# Nanobody recognition of 2-amino-4-hydroxy-6-hydroxymethyldihydropteridine pyrophosphokinase

The target was 2-amino-4-hydroxy-6-hydroxymethyldihydropteridine pyrophosphokinase from Spirochaetia.

Target sequence: MITAIVAVGSNIDPEENVEKTIELLKRDFPFVYASDFIRTEPDGYKDQPDFLNGAICLRTNFDRSQLELYLKDTEIKLGRVKGPIKAGPRTIDLDLVIWNGQVVHDDYRQKDYTRKPVDQLLKELNMRLADS

Starting nanobody, numbered sequentially along the chain: QVQLVESGGGLVQAGGSLRLSCAASGSLSSPNLVGWYRQAPGKQRELVAAILAGGPTDYGDFVKGRFTISRGNAKNTVYLQMNSLSVEDTAVYYCAAYYFTGSVDDPVYWGQGTQVTVSS

In silico complex, binder last:
């Protein structure tokens, strides 16, 4: 099995949609552990509600492409509608950030709302990342 | 190789208490997470409690404050204190050690299990 860390964001009914997401993941993966979630201001498009941002560590037999497809399908299940504004409101946003100890998403290095929850999980699980 | 040995199971009356132990042996470093799981006949294995290397704990919803996971003085032993037991807690209890190595596969090691039987 491979260990992955997924960044989570929501600003449409965010407490409810984060809870639903965690419940779906616990059904489908044998190990799921969530960081604390933090409330953050929207990045880019400012005319929208604040986000809840967090991270989820999971273990999987999927390869990376299969997990990324699963994450996209989960966003669709929770009613994500992609509008013309890339940074607009989200029912749920799920991005793979850490794959098998490697950083695979630039937001880890560029966005505090991604880095902080991921770092919490790394500390709590005593995980080390491969050198980038 | 890591070998896990559970102990402390047995027969107990409803309302009683048991303390389970999970002892690890071998040359590997401390696990990233140690968990207790249980499986009753005809049911799926479910999480009871977990303790993370960093200190946080997690519990299955059915625990409802009755059980406590803890680490012994030597970091190779993890305990599950089970209080206010009911017949629904009857199961085989397993410990598992999770390692997040960042290599090809992240291993998990399972113990053989210890039976807990709660009588009315």
């Amino acid at each position: 099995m491979i260990t992955a860390i997924v960044a989570v964001g929501s600003n449409i009914d965010p407490e409810e949609n984060v809870e639903k997401t965690i419940e779906l993941l616990k059904r489908d993966f044998p190990f799921v552990y969530a960081s604390d979630f933090i409330r953050t201001e929207p990045d880019g498009y400012k005319d929208q509600p604040d986000f809840l941002n967090g991270a989820i560590c999971l273990r999987t037999n999927f390869d990376r492409s299969q997990l990324e497809l699963y994450l996209k399908d989960t966003e669709i299940k929770l009613g994500r509608v992609k509008g013309p504004i890339k940074a607009g409101p989200r029912t749920i946003d799920l991005d793979l950030v850490i794959w098998n100890g490697q950083v695979v998403h630039d937001d880890y290095r560029q966005k505090d709302y991604t880095r902080k929850p991921v770092d919490q999980l790394l500390k709590e699980l005593n995980m080390r990342l491969a050198d980038s | 190789q890591v070998q896990l040995v559970e102990s402390g199971g047995g027969l107990v009356q409803a309302g009683g208490s048991l303390r389970l132990s999970c002892a690890a042996s071998g040359s590997l470093s401390s696990p990233n997470l140690v968990g207790w799981y249980r499986q009753a006949p005809g049911k799926q294995r479910e999480l009871v409690a977990a303790i993370l290397a960093g200190g946080p704990t997690d519990y299955g919803d059915f625990v409802k404050g009755r059980f406590t996971i803890s680490r012994g003085n030597a970091k190779n032993t993890v305990y599950l204190q089970m209080n206010s037991l009911s017949v629904e807690d009857t199961a085989v209890y397993y410990c598992a050690a999770y390692y997040f190595t960042g290599s090809v596969d992240d291993p998990v090691y399972w113990g053989q299990g210890t039976q807990v039987t709660v009588s009315s």

Every structure and binding outcome described here was computed rather than measured.

## CDR3 beside target N100

The first round substituted V to G at position 104, in the binder's CDR3, and was predicted to leave a far better binder than the starting design. Valine had only grazed target I2 and N100. Glycine hydrogen-bonded through its backbone to N100, replacing a similar bond from binder S103, and binder Y98 gained contact with target F31. Having no side chain, glycine may have let the loop turn or approach more comfortably. This variant became the working design.

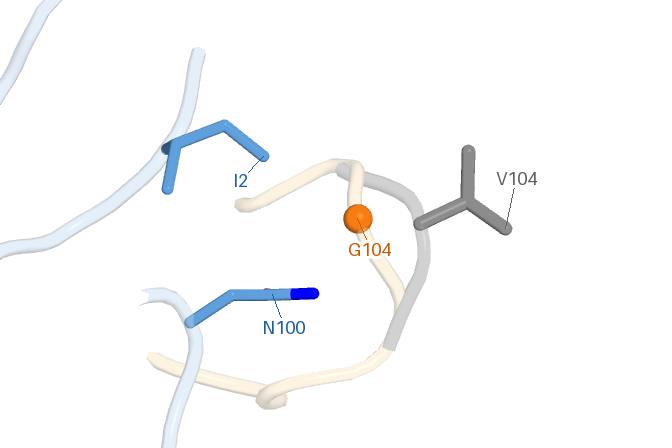
V to G at position 104 beside target I2 and N100, with the old residue in gray, the new in orange and the target's in blue. Here and below, any dashes link polar atoms that lie close in one sampled model; the text goes by what most predictions agree on, which may be fewer bonds.

With G to A at position 104, the complex in round 2 was likely far looser than with the working design. Alanine lost the backbone bond to target N100 and merely brushed M1, I2 and N100, while binder D106 lost its bond to the backbone of target T3. Even a methyl group was apparently too much here, and glycine stayed.

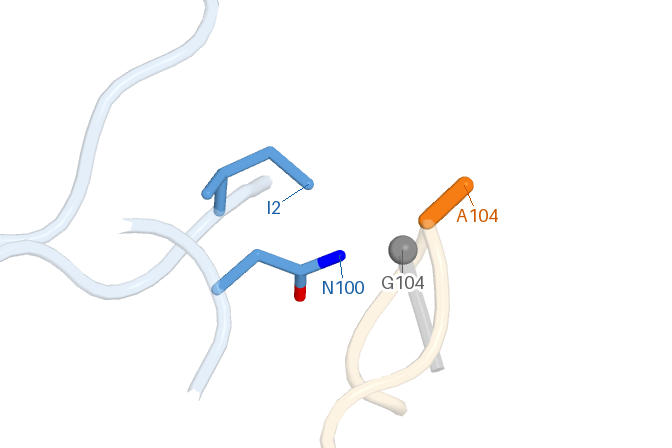
G to A at position 104, near target I2 and N100.

## CDR2 position 52 and the CDR3 hydrogen bonds

Round 3 brought L to H at position 52, in CDR2, a large predicted downgrade to binding. Leucine had rested against target Y33, E124 and L125, whereas the histidine variant could not be placed reliably on the target. A polar ring plausibly suited this partly hydrophobic patch less well, and leucine was kept.

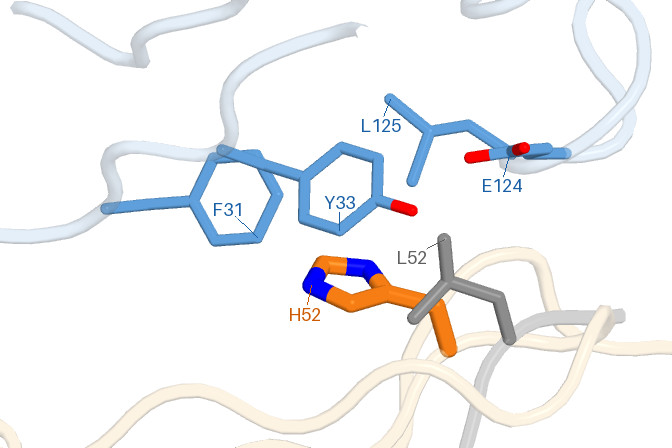
L to H at position 52, with target F31, Y33, E124 and L125.

Round 4 assessed L to N at position 52 together with G to N at position 104, and modelled binding was far weaker than that of the working design. No dependable arrangement of the complex emerged. Small, polar asparagine could have sacrificed leucine's packing, disturbed glycine's approach to target N100, or both. The effects could not be separated, and neither substitution was retained.

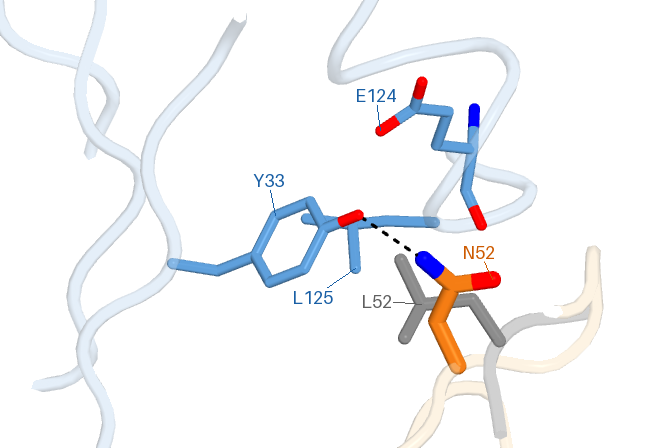
L to N at position 52, with target Y33, E124 and L125.

In round 5, D to I at position 106, in CDR3, sharply reduced predicted affinity. Aspartate had hydrogen-bonded to target T3, including its backbone, and used its own backbone to bond with target R59 and the backbone of M1. Isoleucine's side chain could offer no hydrogen bonds, and its branching may have disturbed the rest of this network. The variant had no trustworthy binding geometry and was set aside.

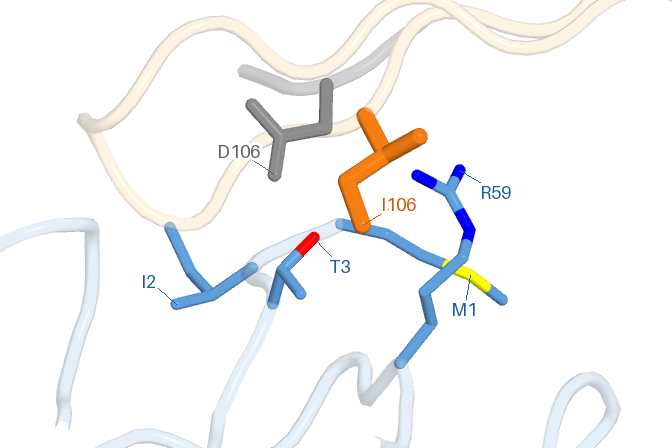
D to I at position 106, laid onto the earlier pose beside target M1, I2, T3 and R59.

## Around target F31, R59 and L125

Round 6 combined L to I at position 33, in CDR1, with S to T at position 103, in CDR3, and was likely an improvement. Leucine had touched target F31, while isoleucine reached both F31 and L125. Threonine, like serine, only skimmed target N100. Elsewhere, binder Y99 gained a backbone bond to target R59, binder Y98 left target F31, and binder F100 traded target F31 and R59 for N100 and G101. Broader hydrophobic packing may have helped, but neither substitution could be credited alone. Both entered the working design.

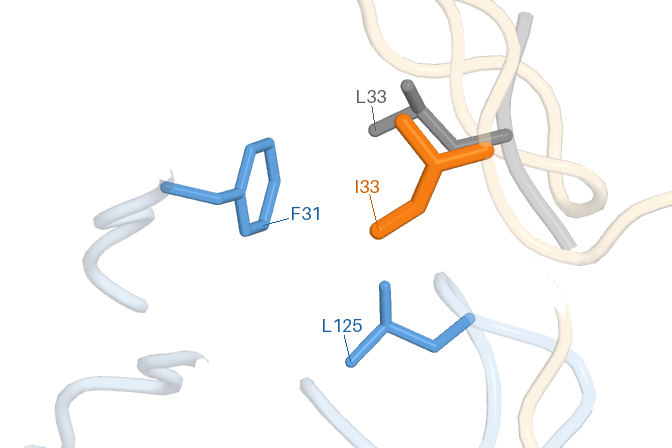
L to I at position 33, beside target F31 and L125.

Against that design, Y to E at position 98 in round 7 was predicted to give a better binder. This CDR3 tyrosine had lain against target R59, and glutamate formed a salt bridge with it, suggesting that an opposite charge served the arginine better than a ring. Binder F100 also gained target L125 and withdrew from N100 and G101. Glutamate was carried forward.

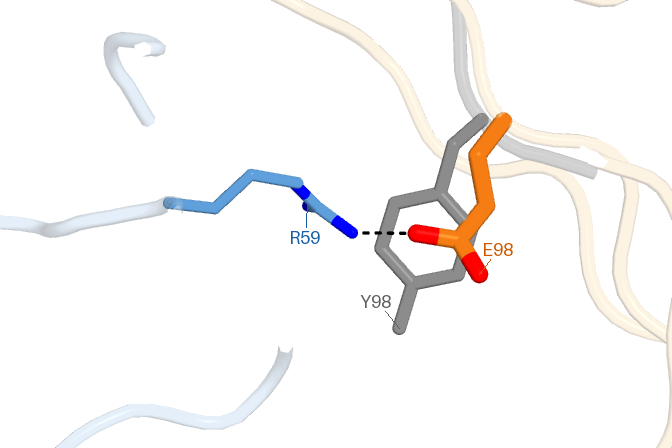
Y to E at position 98, beside target R59.

The complex bearing L to Y at position 52, in round 8, was likely looser than with the working design. Tyrosine kept leucine's contacts with target Y33 and L125 but exchanged E124 for F31, and binder I33 lost touch with target L125. The larger ring may have been accommodated at its neighbor's expense, and leucine remained.

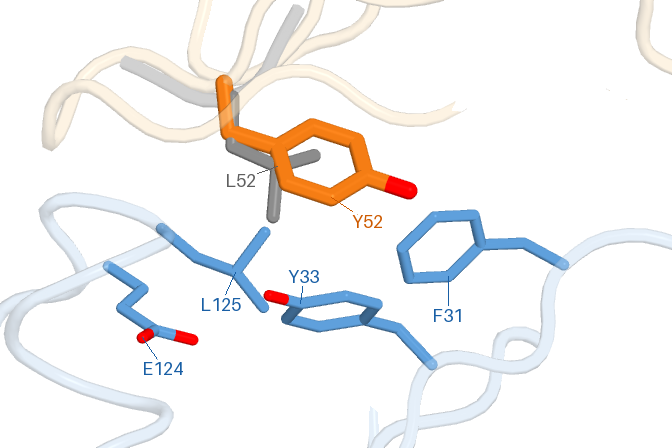
L to Y at position 52, among target F31, Y33, E124 and L125.

In round 9, F to R at position 100, in CDR3, amounted to a severe downgrade in predicted binding. Phenylalanine had nestled against target T3, R59, L125 and M127, but the arginine variant found no convincing placement. A positive charge was probably unwelcome among hydrophobic side chains and close to target R59. Phenylalanine stayed.

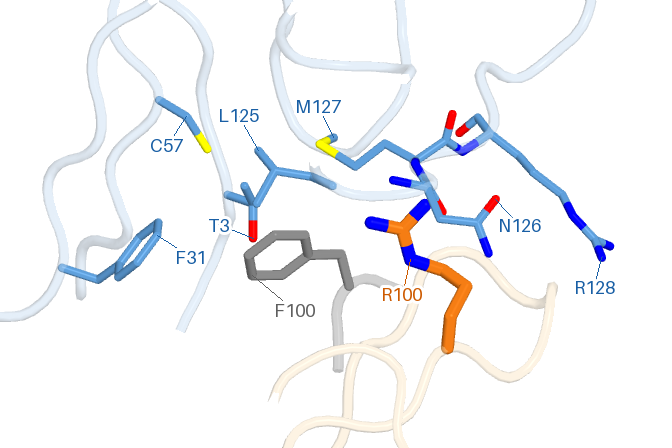
F to R at position 100, laid onto the earlier pose near target T3, F31, L125 and M127.

Round 10 paired E to Y at position 98 with F to D at position 100, and computed binding was much weaker than that of the working design. The binder adopted a different pose, in which Y98 met target K72 and D100 had no consistent partner. Removing both the salt bridge to target R59 and the phenylalanine's packing presumably left too little to hold the original arrangement. The pair was discarded.

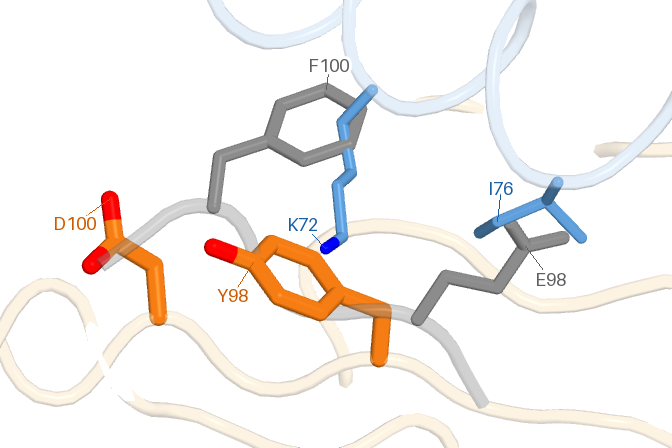
F to D at position 100 and E to Y at position 98, with the old binder laid onto the new pose near target K72 and I76.

## Loop contacts at target N100, E124 and L125

Round 11 restored two starting residues, with I to L at position 33 and G to V at position 104, and was likely a major setback. Leucine kept target F31 but lost L125, and valine only grazed target M1, I2 and N100. The backbone bond to N100 passed from binder position 104 to T103. Binder L52 also lost target E124, and binder D106 lost its bond to the backbone of target T3. This echoed the earlier preference for glycine, although position 33 may have contributed. Neither reversal was kept.

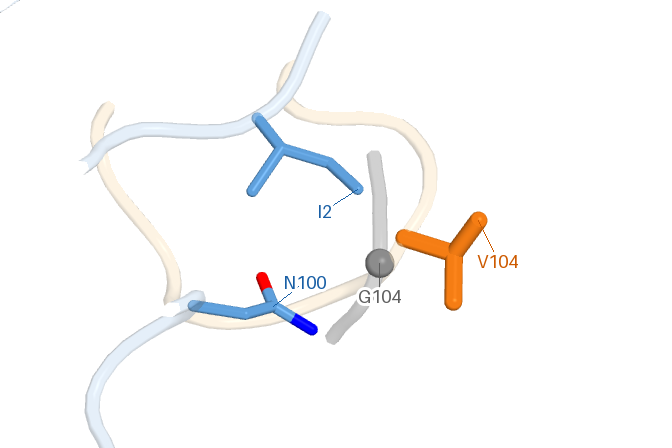
G to V at position 104, near target I2 and N100.

In round 12, G to E at position 102, in CDR3, was predicted to leave a far poorer binder than the working design. Both residues made only glancing contact with target N100, though binder L52 lost its contact with target E124. The local contacts did not explain so large an effect. The loop may have needed the flexibility of glycine, which was retained.

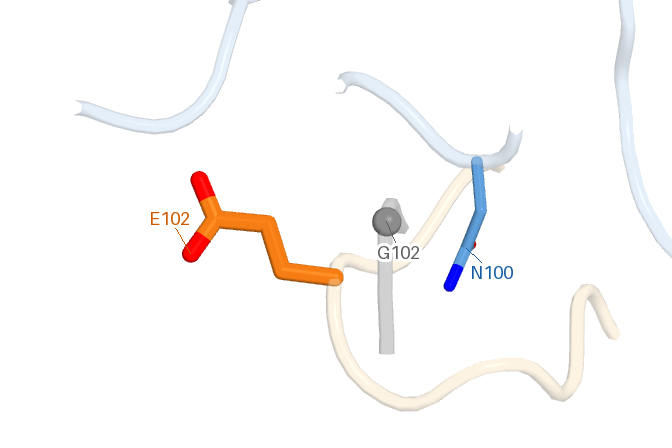
G to E at position 102, beside target N100.

With L to R at position 52, the complex in round 13 was likely much looser than with the working design. Leucine's fit against target Y33, E124 and L125 gave way to an uncertain placement of the binder. A long, charged side chain apparently could not replace that packing, even with acidic E124 nearby, and the substitution was dropped.

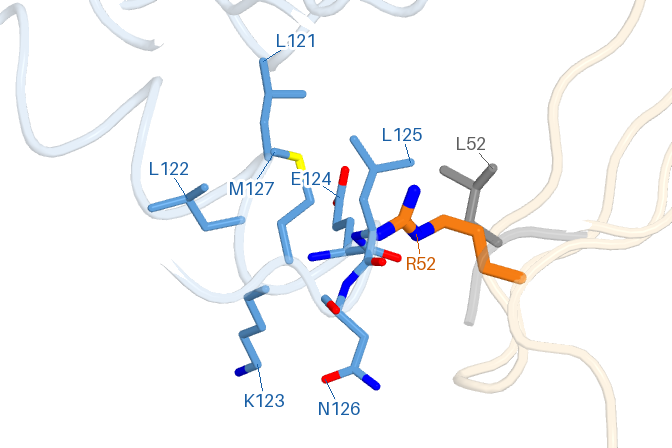
L to R at position 52, laid onto the earlier pose beside target residues L121 through M127.

## Target M1, I2 and E124

Round 14 introduced D to E at position 105, in CDR3, a roughly neutral substitution for predicted binding. Aspartate by then only brushed target M1 and I2, and glutamate did the same. The longer side chain preserved the charge and found no new partner, and the working design kept aspartate.

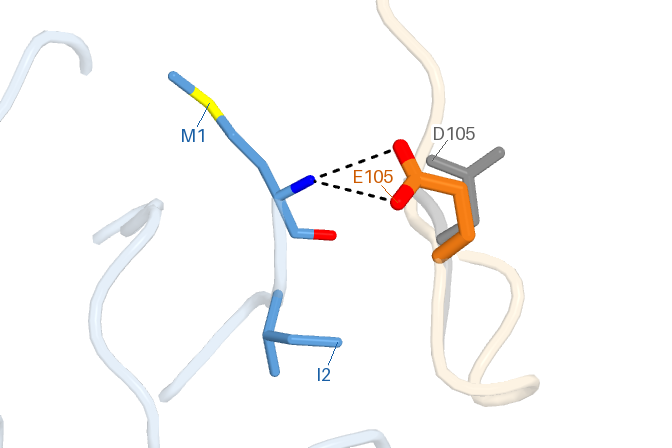
D to E at position 105, near target M1 and I2.

Round 15 assessed P to R at position 56, in CDR2, and expected binding was weaker than that of the working design. Arginine preserved proline's packing against target E124, adding a salt bridge to it and a hydrogen bond to the backbone of target A34. Binder I33 moved from target F31 to Y33, while binder Y37 and A50 gained target F31 and Y33, respectively. These added contacts did not explain the decline; the rearrangement, or the loss of proline's rigidity, may have outweighed them. Proline stayed.

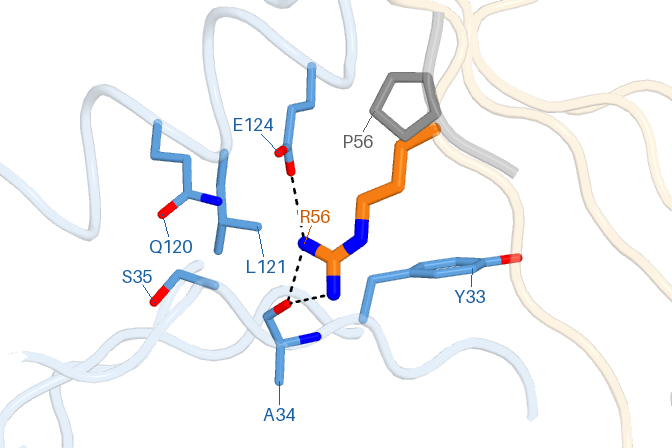
P to R at position 56, with target residues including Y33, A34 and E124.

## The surface from target M127 to K26

In round 16, F to I at position 100 enhanced predicted affinity. Isoleucine maintained the packing against target T3, L125 and M127 while giving up R59, and binder T103 gained a backbone bond to target N100. A smaller side chain that was still hydrophobic may have let CDR3 settle more closely. Isoleucine joined the working design.

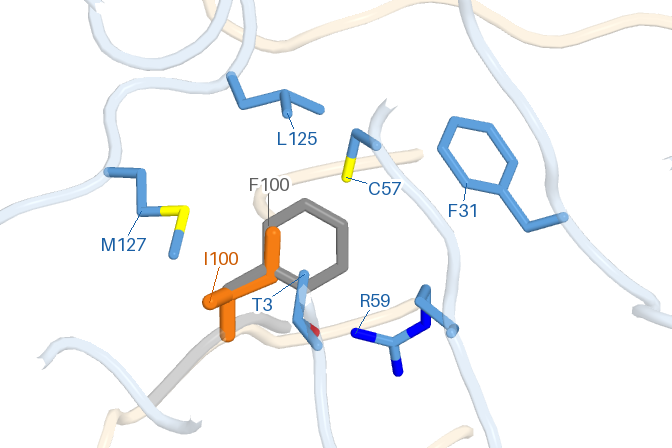
F to I at position 100, among target T3, F31, C57, R59, L125 and M127.

In round 17, L to A at position 52 was likely a large setback. Leucine in the working design spanned target F31, Y33, E124 and L125, whereas alanine scarcely reached E124 and L125. A salt bridge between binder framework residue D61 and target K26 also disappeared. Nonpolar character seemed insufficient without the bulk to fill the space, and leucine was retained.

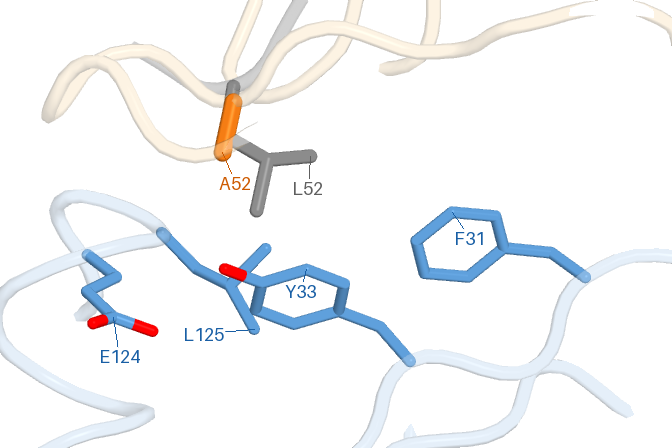
L to A at position 52, with target F31, Y33, E124 and L125.

In round 18, D to E at position 58, in CDR2, was predicted to leave binding about unchanged. Glutamate lay against target Y33, as aspartate had, and added a salt bridge to target K26. The cost of ordering and desolvating the charged side chains may have offset that gain. The working design kept aspartate.

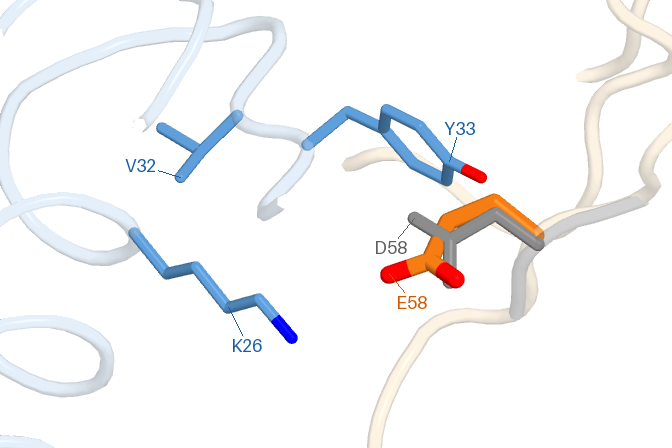
D to E at position 58, near target K26, V32 and Y33.

## The interface as a whole

The best design overall was the one from round 16: QVQLVESGGGLVQAGGSLRLSCAASGSLSSPNIVGWYRQAPGKQRELVAAILAGGPTDYGDFVKGRFTISRGNAKNTVYLQMNSLSVEDTAVYYCAAEYITGTGDDPVYWGQGTQVTVSS

It carried L to I at position 33, Y to E at position 98, F to I at position 100, S to T at position 103 and V to G at position 104. It was predicted to bind far better than the starting nanobody, and its interface was modelled with confidence.

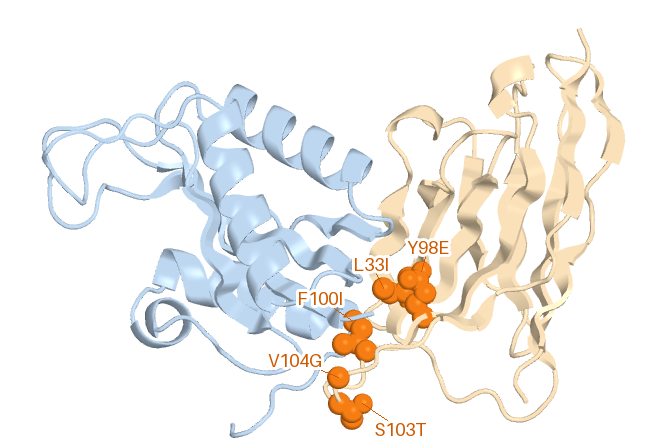
The whole final complex, with the target in pale blue, the binder in pale orange and the side chains that differed from the start as orange spheres.

The predictions favored medium-sized, branched hydrophobic side chains around target L125. Binder L52 also covered target F31 and Y33, binder I100 reached target T3 and M127, and binder I33 met target F31, although its benefit was never isolated. Binder N32 and G54 bonded to the target backbone alongside this patch and D61 paired with target K26, but these positions were never varied.

In CDR3, the predictions favored glutamate at position 98 opposite target R59, aspartate at 106 for the hydrogen bonds to target M1, T3 and R59, and glycine at 102 and 104 beside target N100. In CDR2, they preferred proline to arginine at position 56, despite arginine's extra contacts. Either acidic residue served at positions 58 and 105.

The predictions argued against a polar, charged, aromatic or very small residue at binder position 52, a charge at 100, a hydrophobic replacement at 106, and added side chains at 102 or 104.